# Mutating a nanobody against a Flavobacterium endonuclease

The target is an endonuclease from Flavobacterium.

Target sequence: MFQTVGEHNYFVYILTNKSKSVLYIGFTTNLKDRLHFHQNQEAHSKSFTARYNCFYLIYWEHYTDVQLAIDRETQLKKWSRIKKDDLINKINPDWRFLNEEI

Starting nanobody, numbered sequentially along the chain: QVQLVESGGGLVQAGGSLRLSCAASESISSFFNMGWFRQAPGPEREFVATILMFPGTTYYRNSVKGRFTISRDNAKNTVYLQMNNMKPEDTAVYYCAATTQPYINNPKGFSYWGQGTQVTVSS

Modelled complex:
């Protein structure tokens, strides 16, 4: 079964567009619901993910402590694109879209 | 088959120090995350400290932050936990664990576990 801990589930995640040219860093307590939200935003939405079609999950981390997850999200947002790419390549070298695997 | 072997446990007086080691049977750079969990009498293993193999980021349980330090030696395929200023509440069986999945501190996300080493802190 999927490995979660009751009510203490925090995710830091990275989305990309189809061409893999843009990255979005996010935080959520429910990754599946958040991905569904990103995919089903109205076309007129002004959010970054709707504007750039960033619907494809390529990386995630799971935490049981909210502050650790928030600190990580902040850290990742400060990283260069090259450093973020290096992180993704370590665990998902083919940059597969993971949306249906979680 | 991946094996993790802990060493360095034992009895220590409150305020004292111990250093735990976890030797892996294969390159630790092949994991996403490694670290230490502990279990006092009772069913629950609690997160103590983990270190991401890339780029070496460390995470600590709040109650040990500033007293415990996790580190690694890639050449020896070993992860260490330096435990300073130990308290009776640190008494537990300490387990080394590793995962190839991006779980930071959820013990259910760790696939490889050592046998555990007893740490006892006397007052």
């Amino acid at each position: 079964m999927f490995q979660t801990v009751g009510e203490h589930n925090y995710f830091v995640y990275i989305l990309t567009n189809k061409s893999k040219s843009v990255l979005y860093i996010g935080f959520t307590t429910n990754l599946k619901d958040r991905l569904h939200f990103h995919q089903n935003q109205e076309a007129h939405s002004k959010s970054f993910t709707a504007r750039y079609n960033c619907f494809y999950l390529i990386y995630w981390e799971h935490y049981t402590d909210v502050q650790l997850a928030i600190d990580r999200e902040t850290q990742l947002k400060k990283w260069s694109r090259i450093k973020k790419d290096d992180l993704i390549n370590k665990i998902n070298p083919d940059w597969r879209f993971l949306n249906e695997e979680i | 088959q991946v094996q993790l072997v802990e060493s360095g446990g034992g009895l220590v007086q409150a305020g004292g120090s111990l250093r735990l080691s976890c030797a892996a049977s294969e390159s630790i750079s092949s994991f996403f995350n490694m670290g230490w969990f502990r279990q006092a009498p009772g069913p629950e293993r609690e997160f103590v400290a983990t270190i991401l193999m890339f780029p070496g980021t460390t995470y600590y349980r709040n109650s040990v932050k500033g007293r415990f330090t996790i580190s690694r030696d890639n050449a020896k395929n070993t992860v260490y936990l330096q435990m300073n200023n130990m308290k009776p509440e640190d008494t537990a069986v300490y387990y080394c664990a590793a995962t190839t999945q991006p779980y930071i501190n959820n013990p259910k996300g760790f696939s490889y576990w050592g046998q555990g080493t007893q740490v006892t802190v006397s007052s």

All structures and binding outcomes described here are computed predictions, not measurements.

## Mutant 1: F32Y

F32Y adds a hydroxyl to a CDR1 ring that rests against target Y59, E61 and I91. The mutant is predicted to engage the target less tightly than the starting design, which remains the baseline.

The tyrosine keeps the I91 contact but hydrogen-bonds to target Y59 and E61. Meanwhile, binder P55 loses target W79 and binder P102 loses target I91. The new bonds probably do not repay the lost packing and the cost of stripping water from a hydroxyl.

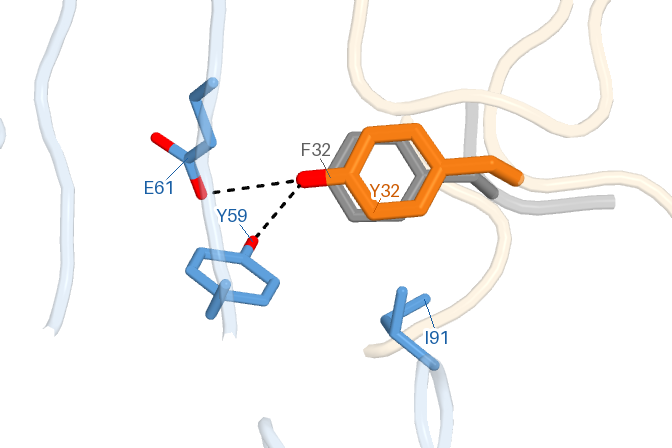
F32Y beside target Y59, E61 and I91, with the old side chain gray, the new one orange and target residues blue. Only one of the repeated predictions is pictured each time, with dashes for its possible hydrogen bonds; the text goes by what most predictions agree on, which may be fewer bonds.

## Mutant 2: P102T

P102T replaces a CDR3 proline that touches target W60, E61 and I91 and shares a backbone hydrogen bond with H62. Judged against the baseline, it confers essentially no change in predicted binding and is not kept.

Threonine preserves the H62 bond and the E61 and I91 contacts, reaches target Y59, and bonds to the W60 backbone. These gains may offset the loss of proline's rigidity.

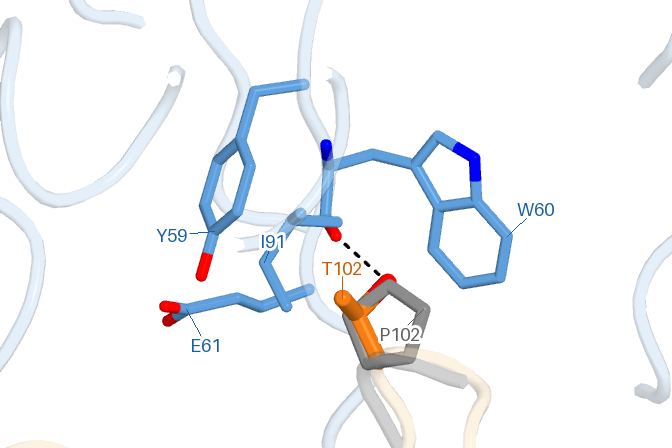
P102T beside target Y59, W60, E61 and I91.

## Mutant 3: I104Q

I104Q puts an amide in CDR3 where isoleucine lies against target Y63 and pairs its backbone with H62. The predicted effect is much weaker binding, so isoleucine stays.

Glutamine keeps both contacts, while binder Y59 loses its hydrogen bond and packing with target Y63. The contacts alone may not explain so large a drop; plausibly, a polar group is a poor cover for this aromatic surface.

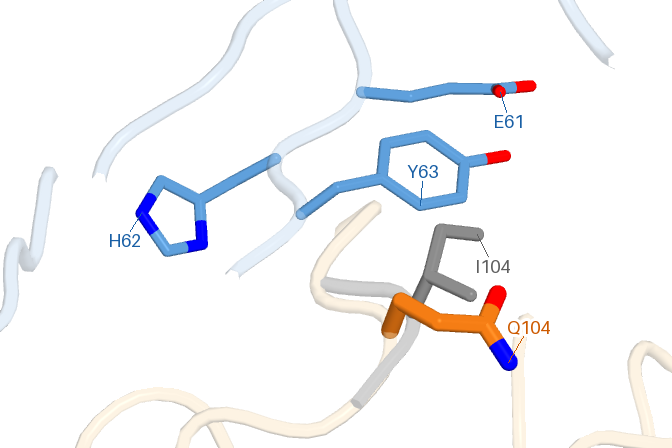
I104Q beside target E61, H62 and Y63.

## Mutant 4: N105D

N105D gives a negative charge to a CDR3 residue that hydrogen-bonds to both the backbone and side chain of target T64. The binder bearing it is predicted to engage the target more tightly, and it becomes the baseline.

Aspartate keeps both bonds, adds one to the backbone of target D65, and fits against Y63 and T64, although binder Y103 loses its bond to the target Q3 backbone. A carboxylate accepts hydrogen bonds through both oxygens, which probably suits the backbone NH groups of this target loop.

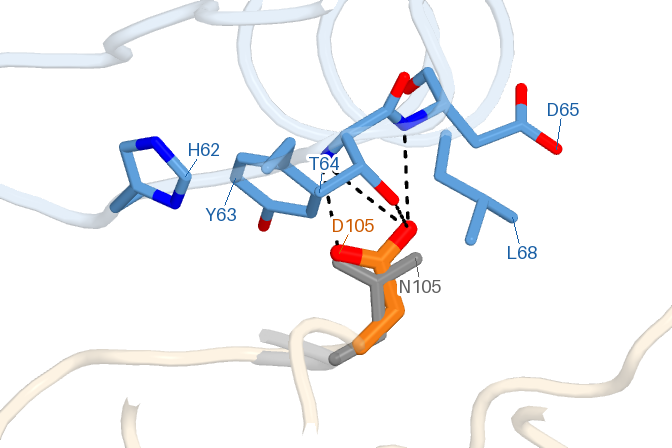
N105D beside target Y63, T64 and D65.

## Mutant 5: Q101R

Q101R places a positive charge at a CDR3 position that only grazes target W60. Compared with the baseline, predicted binding is about the same, and glutamine stays.

Arginine also just brushes W60, and a hydrogen bond gained between binder N106 and target E7 brings no evident benefit. Position 101 seems too peripheral to matter much.

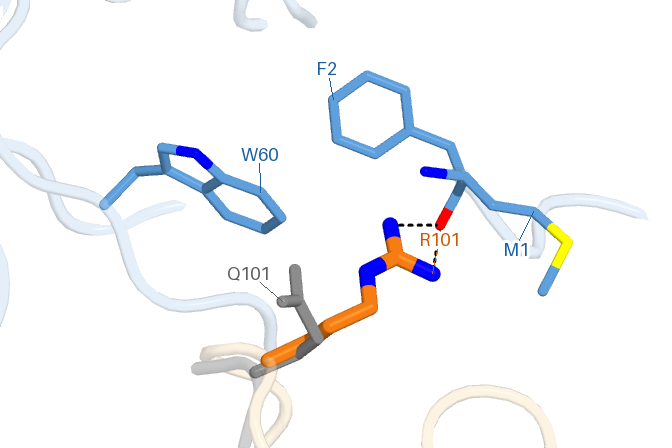
Q101R with target M1, F2 and W60.

## Mutant 6: Y59H

Y59H shrinks a ring in the binder's CDR2 that hydrogen-bonds to target Y63 and leans on Y63 and L68. The expected effect is weaker binding, so the baseline stands.

Histidine retains the hydrogen bond but neither packing contact. This suggests that nonpolar contact is the more valuable part of what tyrosine provides.

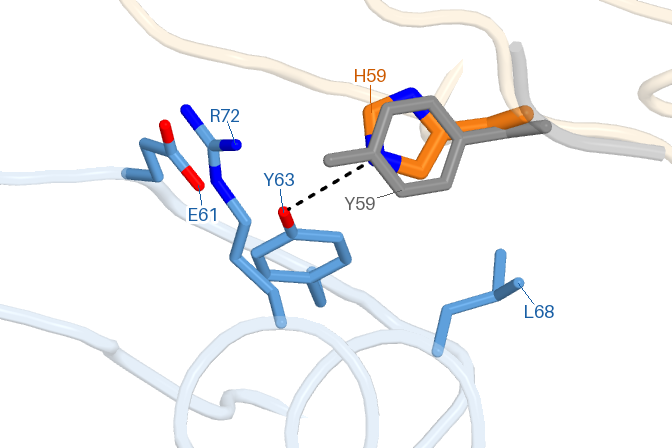
Binder Y59H with target Y63, L68 and R72.

## Mutant 7: P55D

P55D swaps a CDR2 proline that touches target W79 for an acid. The mutant is predicted to hold the target more tightly than the baseline does. It is adopted, so the baseline now carries N105D and P55D.

Aspartate forms a salt bridge with target K83. Neighbouring binder F54 gains contact with target W79 and K83, and binder Y103 recovers its bond to the target Q3 backbone, while binder I104 loses contact with target E61. Charge pairing and a better-seated F54 probably both contribute.

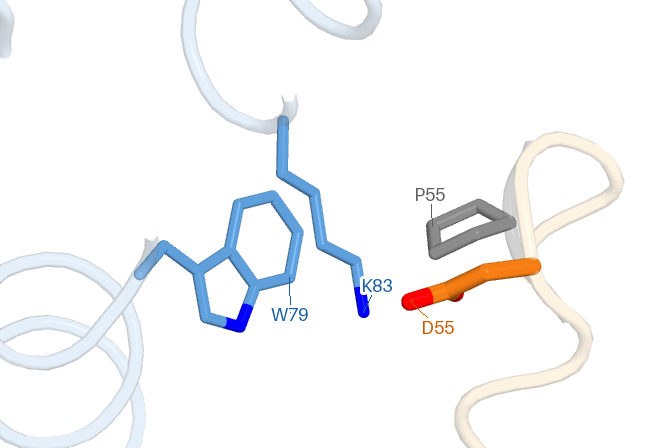
P55D beside target W79 and K83.

## Mutant 8: N106Q

N106Q lengthens a CDR3 amide that, in this baseline, bonds to the backbone of target Q3 and touches V5, H62 and T64. It confers no real change in modelled binding and is set aside.

Glutamine loses the Q3 bond but keeps the packing, with small contact shifts elsewhere. That hydrogen bond appears dispensable.

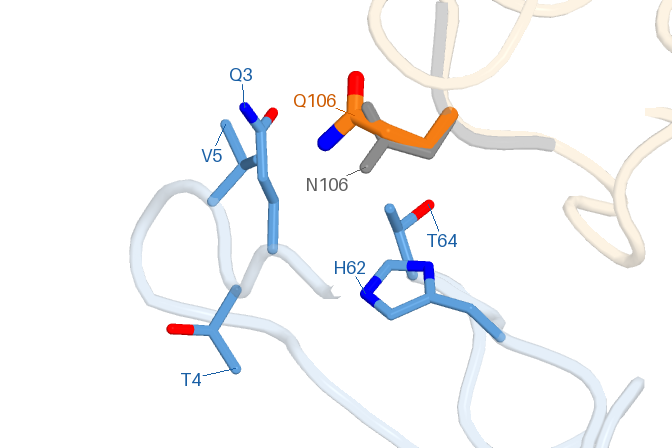
N106Q with target Q3, V5, H62 and T64.

## Mutant 9: I104F

I104F puts an aromatic ring where isoleucine meets target Y63 and bonds through its backbone to H62. Binding is expected to be neither stronger nor weaker, and isoleucine stays.

Phenylalanine keeps those contacts and adds target E61, while binder D105 reaches target L68. Binder Y59 loses its hold on target Y63, just as with I104Q. Glutamine's polarity therefore looks like a better explanation for that earlier penalty than the disturbance of binder Y59.

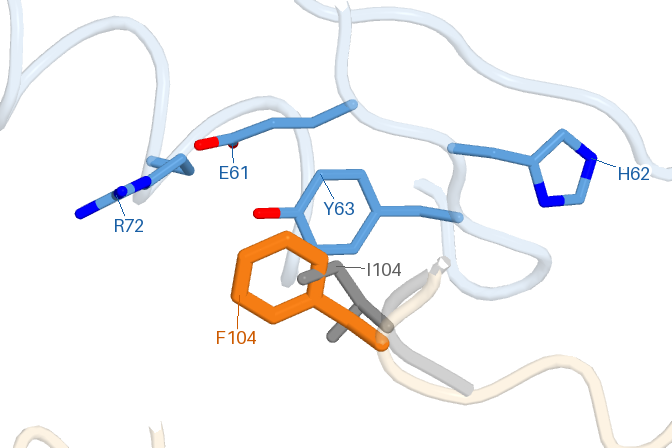
I104F with target E61, H62, Y63 and R72.

## Mutant 10: Y59P

Y59P removes the binder ring that bonds to target Y63 and rests on Y63 and L68. This mutant is predicted to engage the target about as tightly as the baseline, and is not carried forward.

Proline loses Y63 but keeps L68, which histidine gave up. L68 may thus be the contact that counts, although the two mutants come from different baselines. Among other shifts, binder D55 moves its salt bridge from target K83 to R72 and touches W79, which could also compensate.

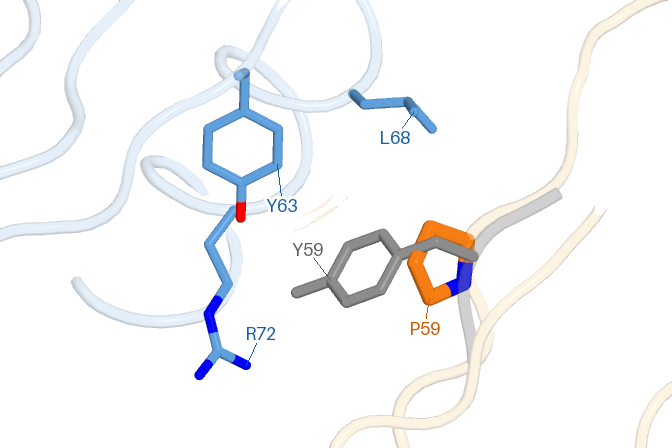
Binder Y59P with target Y63, L68 and R72.

## Mutant 11: Q101L

Q101L makes a CDR3 side chain nonpolar where glutamine now has only glancing contact with target I91. Judged against the baseline, predicted binding is essentially unchanged, so glutamine remains.

Leucine likewise only skims I91. Added hydrophobicity presumably earns little when there is so little surface to bury.

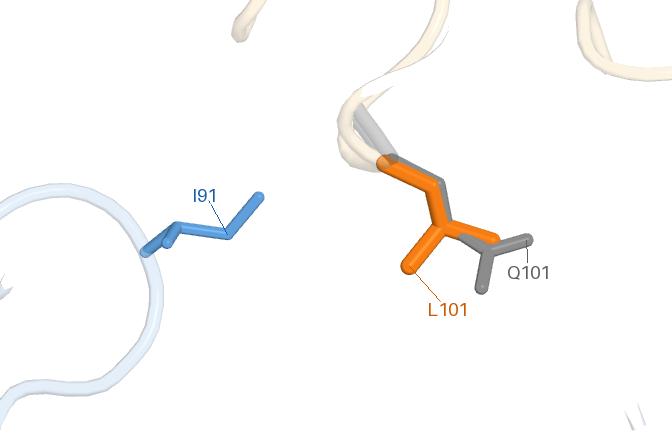
Q101L with target I91.

## Mutant 12: F32D

F32D replaces the CDR1 ring, now lying against target Y59 and I91, with a short acid. The computed effect is far weaker binding, and the mutation is dropped.

Aspartate scarcely reaches I91. Binder P102 also loses that residue, and binder Y59 loses its bond to target Y63. Gains elsewhere, including a bond from binder T57 to target Q75, do not make up the deficit. Together with F32Y, this suggests that the site prefers a wholly nonpolar ring; nearby target E61 may also repel an acid.

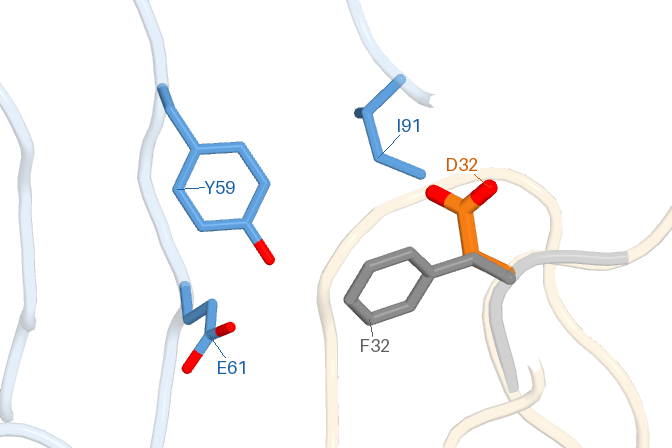
F32D with target Y59, E61 and I91.

## Mutant 13: N106D

N106D turns the CDR3 amide that bonds to the target Q3 backbone and contacts V5, H62 and T64 into an acid. The mutant is expected to bind about as tightly as the baseline, which is retained.

Aspartate keeps only H62 and T64. Since glutamine keeps these too, the Q3 bond and V5 contact seem to contribute little.

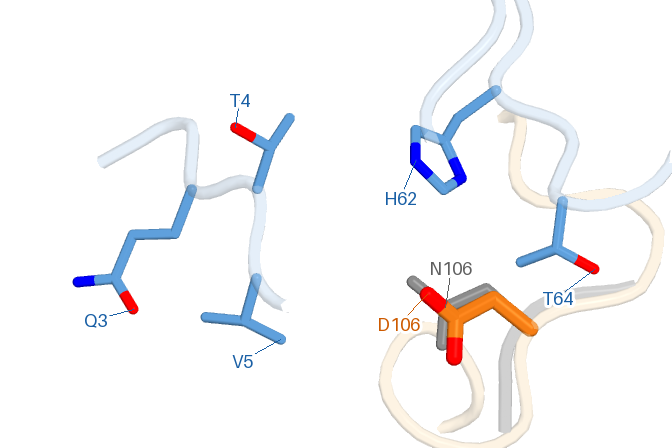
N106D with target Q3, V5, H62 and T64.

## Mutant 14: I104V

I104V trims a carbon from the CDR3 residue that covers target Y63 and pairs with the H62 backbone. It confers no appreciable change in computed binding and is not adopted.

Valine preserves both interactions, and among the shifts elsewhere binder D55 again trades target K83 for R72. With valine, isoleucine and phenylalanine comparable, nonpolar character appears to matter more than size.

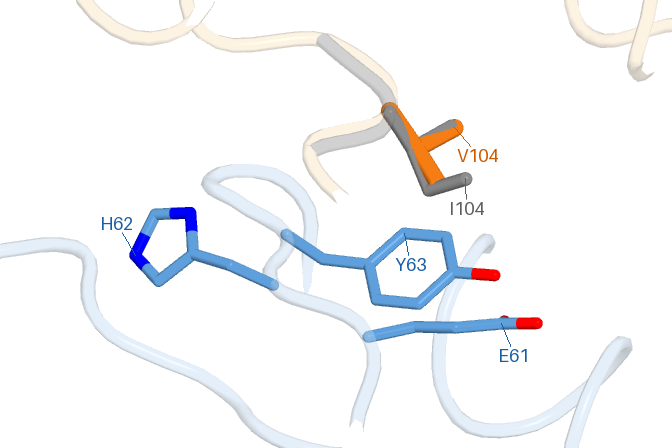
I104V beside target E61, H62 and Y63.

## Mutant 15: D105Y

D105Y puts a large ring in CDR3 where aspartate nestles against target Y63 and T64, bonding to the T64 side chain and the T64 and D65 backbone. Binding is expected to become much weaker, so aspartate stays.

The prediction gives no reliable placement for this binder, so its contacts cannot be read. Tyrosine is probably too bulky and cannot reproduce the carboxylate's hydrogen bonds.

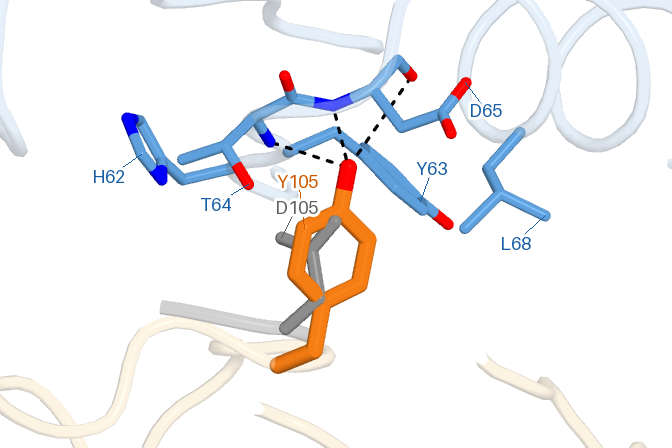
D105Y with target Y63, T64 and D65.

## Mutant 16: K108L

K108L removes a positive charge from a CDR3 position at the fringe of target Q3 and T4. The binder bearing it is predicted to engage the target about as tightly as the baseline, and lysine is kept.

Leucine makes only faint contact with target Q3, T4 and V5. Like position 101, this one appears to lie outside the working interface.

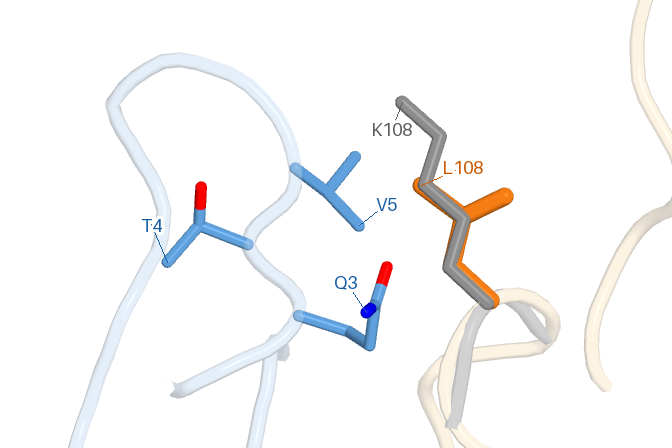
K108L with target Q3, T4 and V5.

## Mutant 17: D105K

D105K reverses the charge of the CDR3 residue that hydrogen-bonds to target T64 and D65. Against the baseline, it confers greatly diminished predicted binding and is discarded.

The modelled complex is too uncertain to assign contacts. A long side chain that donates hydrogen bonds is presumably ill matched to a site that suits a compact acceptor.

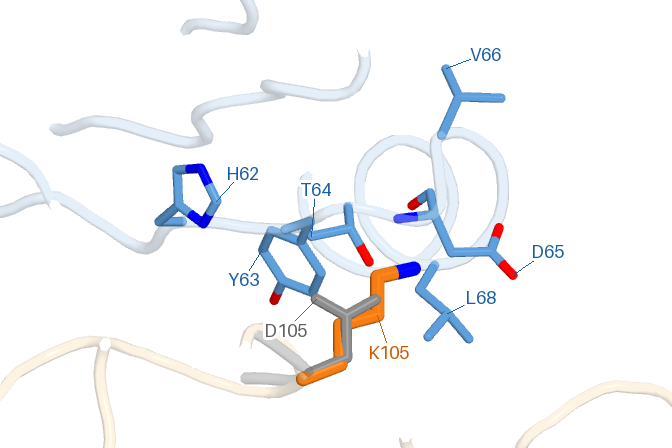
D105K laid onto the baseline's pose, with target Y63, T64 and D65.

## Mutant 18: I104R

I104R introduces a positive charge where isoleucine sits against target Y63 and bonds to the H62 backbone. The predicted effect is far weaker binding, so the baseline is unchanged.

Arginine keeps both contacts and even adds a hydrogen bond to Y63, but its charge lies close to target R72. Binder D55 loses its salt bridge to target K83, and binder Y59 its bond to target Y63. Repulsion probably compounds the cost of polarity suggested by I104Q.

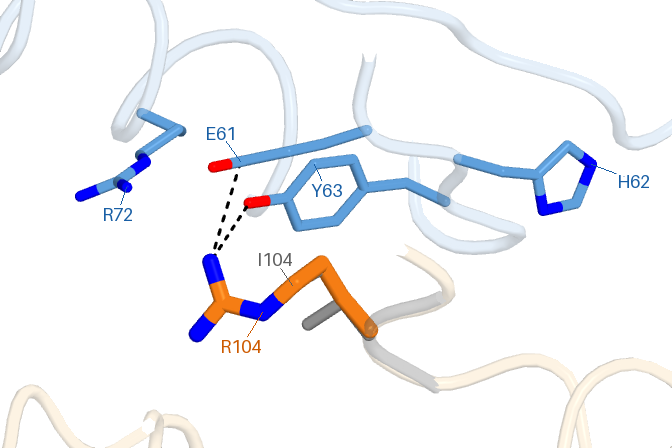
I104R with target E61, H62, Y63 and R72.

## What the predictions favor

The best design carries N105D and P55D. It is predicted to bind far better than the starting nanobody, and its interface is modelled with confidence.

Final sequence: QVQLVESGGGLVQAGGSLRLSCAASESISSFFNMGWFRQAPGPEREFVATILMFDGTTYYRNSVKGRFTISRDNAKNTVYLQMNNMKPEDTAVYYCAATTQPYIDNPKGFSYWGQGTQVTVSS

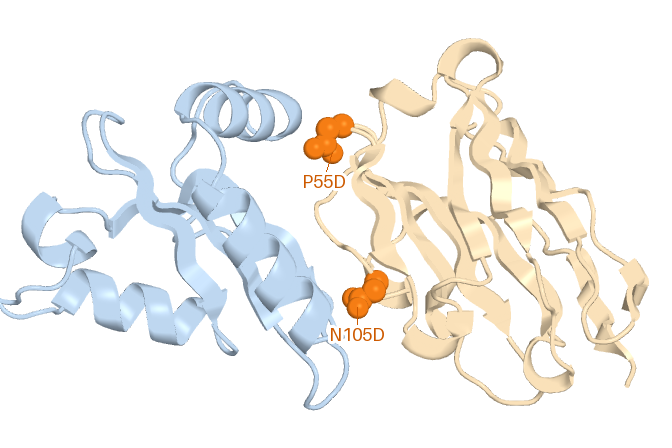
The final complex, with the target pale blue, the binder pale orange, and binder D55 and D105 as orange spheres.

The predictions favor a CDR3 that runs along the target strand from W60 to Y63, with binder P102 and I104 bonding to the H62 backbone and binder Y103 lying against target Q3, W60 and H62. Binder position 104 needs a nonpolar side chain, with some freedom in size. Position 105 does best with aspartate, a small hydrogen-bond acceptor for the target loop at T64 and D65.

Outside CDR3, they favor phenylalanine at binder position 32, against target Y59 and I91, and aspartate at 55, within reach of target K83 or R72. Binder position 59 appears to need contact with target L68. Binder F54 covers target W79 and the helix from K83 to K90, and framework F47 also meets target L68, though neither phenylalanine is tested by mutation. Binder positions 101, 102, 106 and 108 tolerate the substitutions tried without gaining from them.

The predictions argue against polar groups at binder positions 32 and 104, histidine at 59, bulk or positive charge at 105, and positive charge beside target R72. As F32Y and I104R illustrate, an added hydrogen bond need not improve predicted binding when the side chain making it is poorly suited to its surroundings.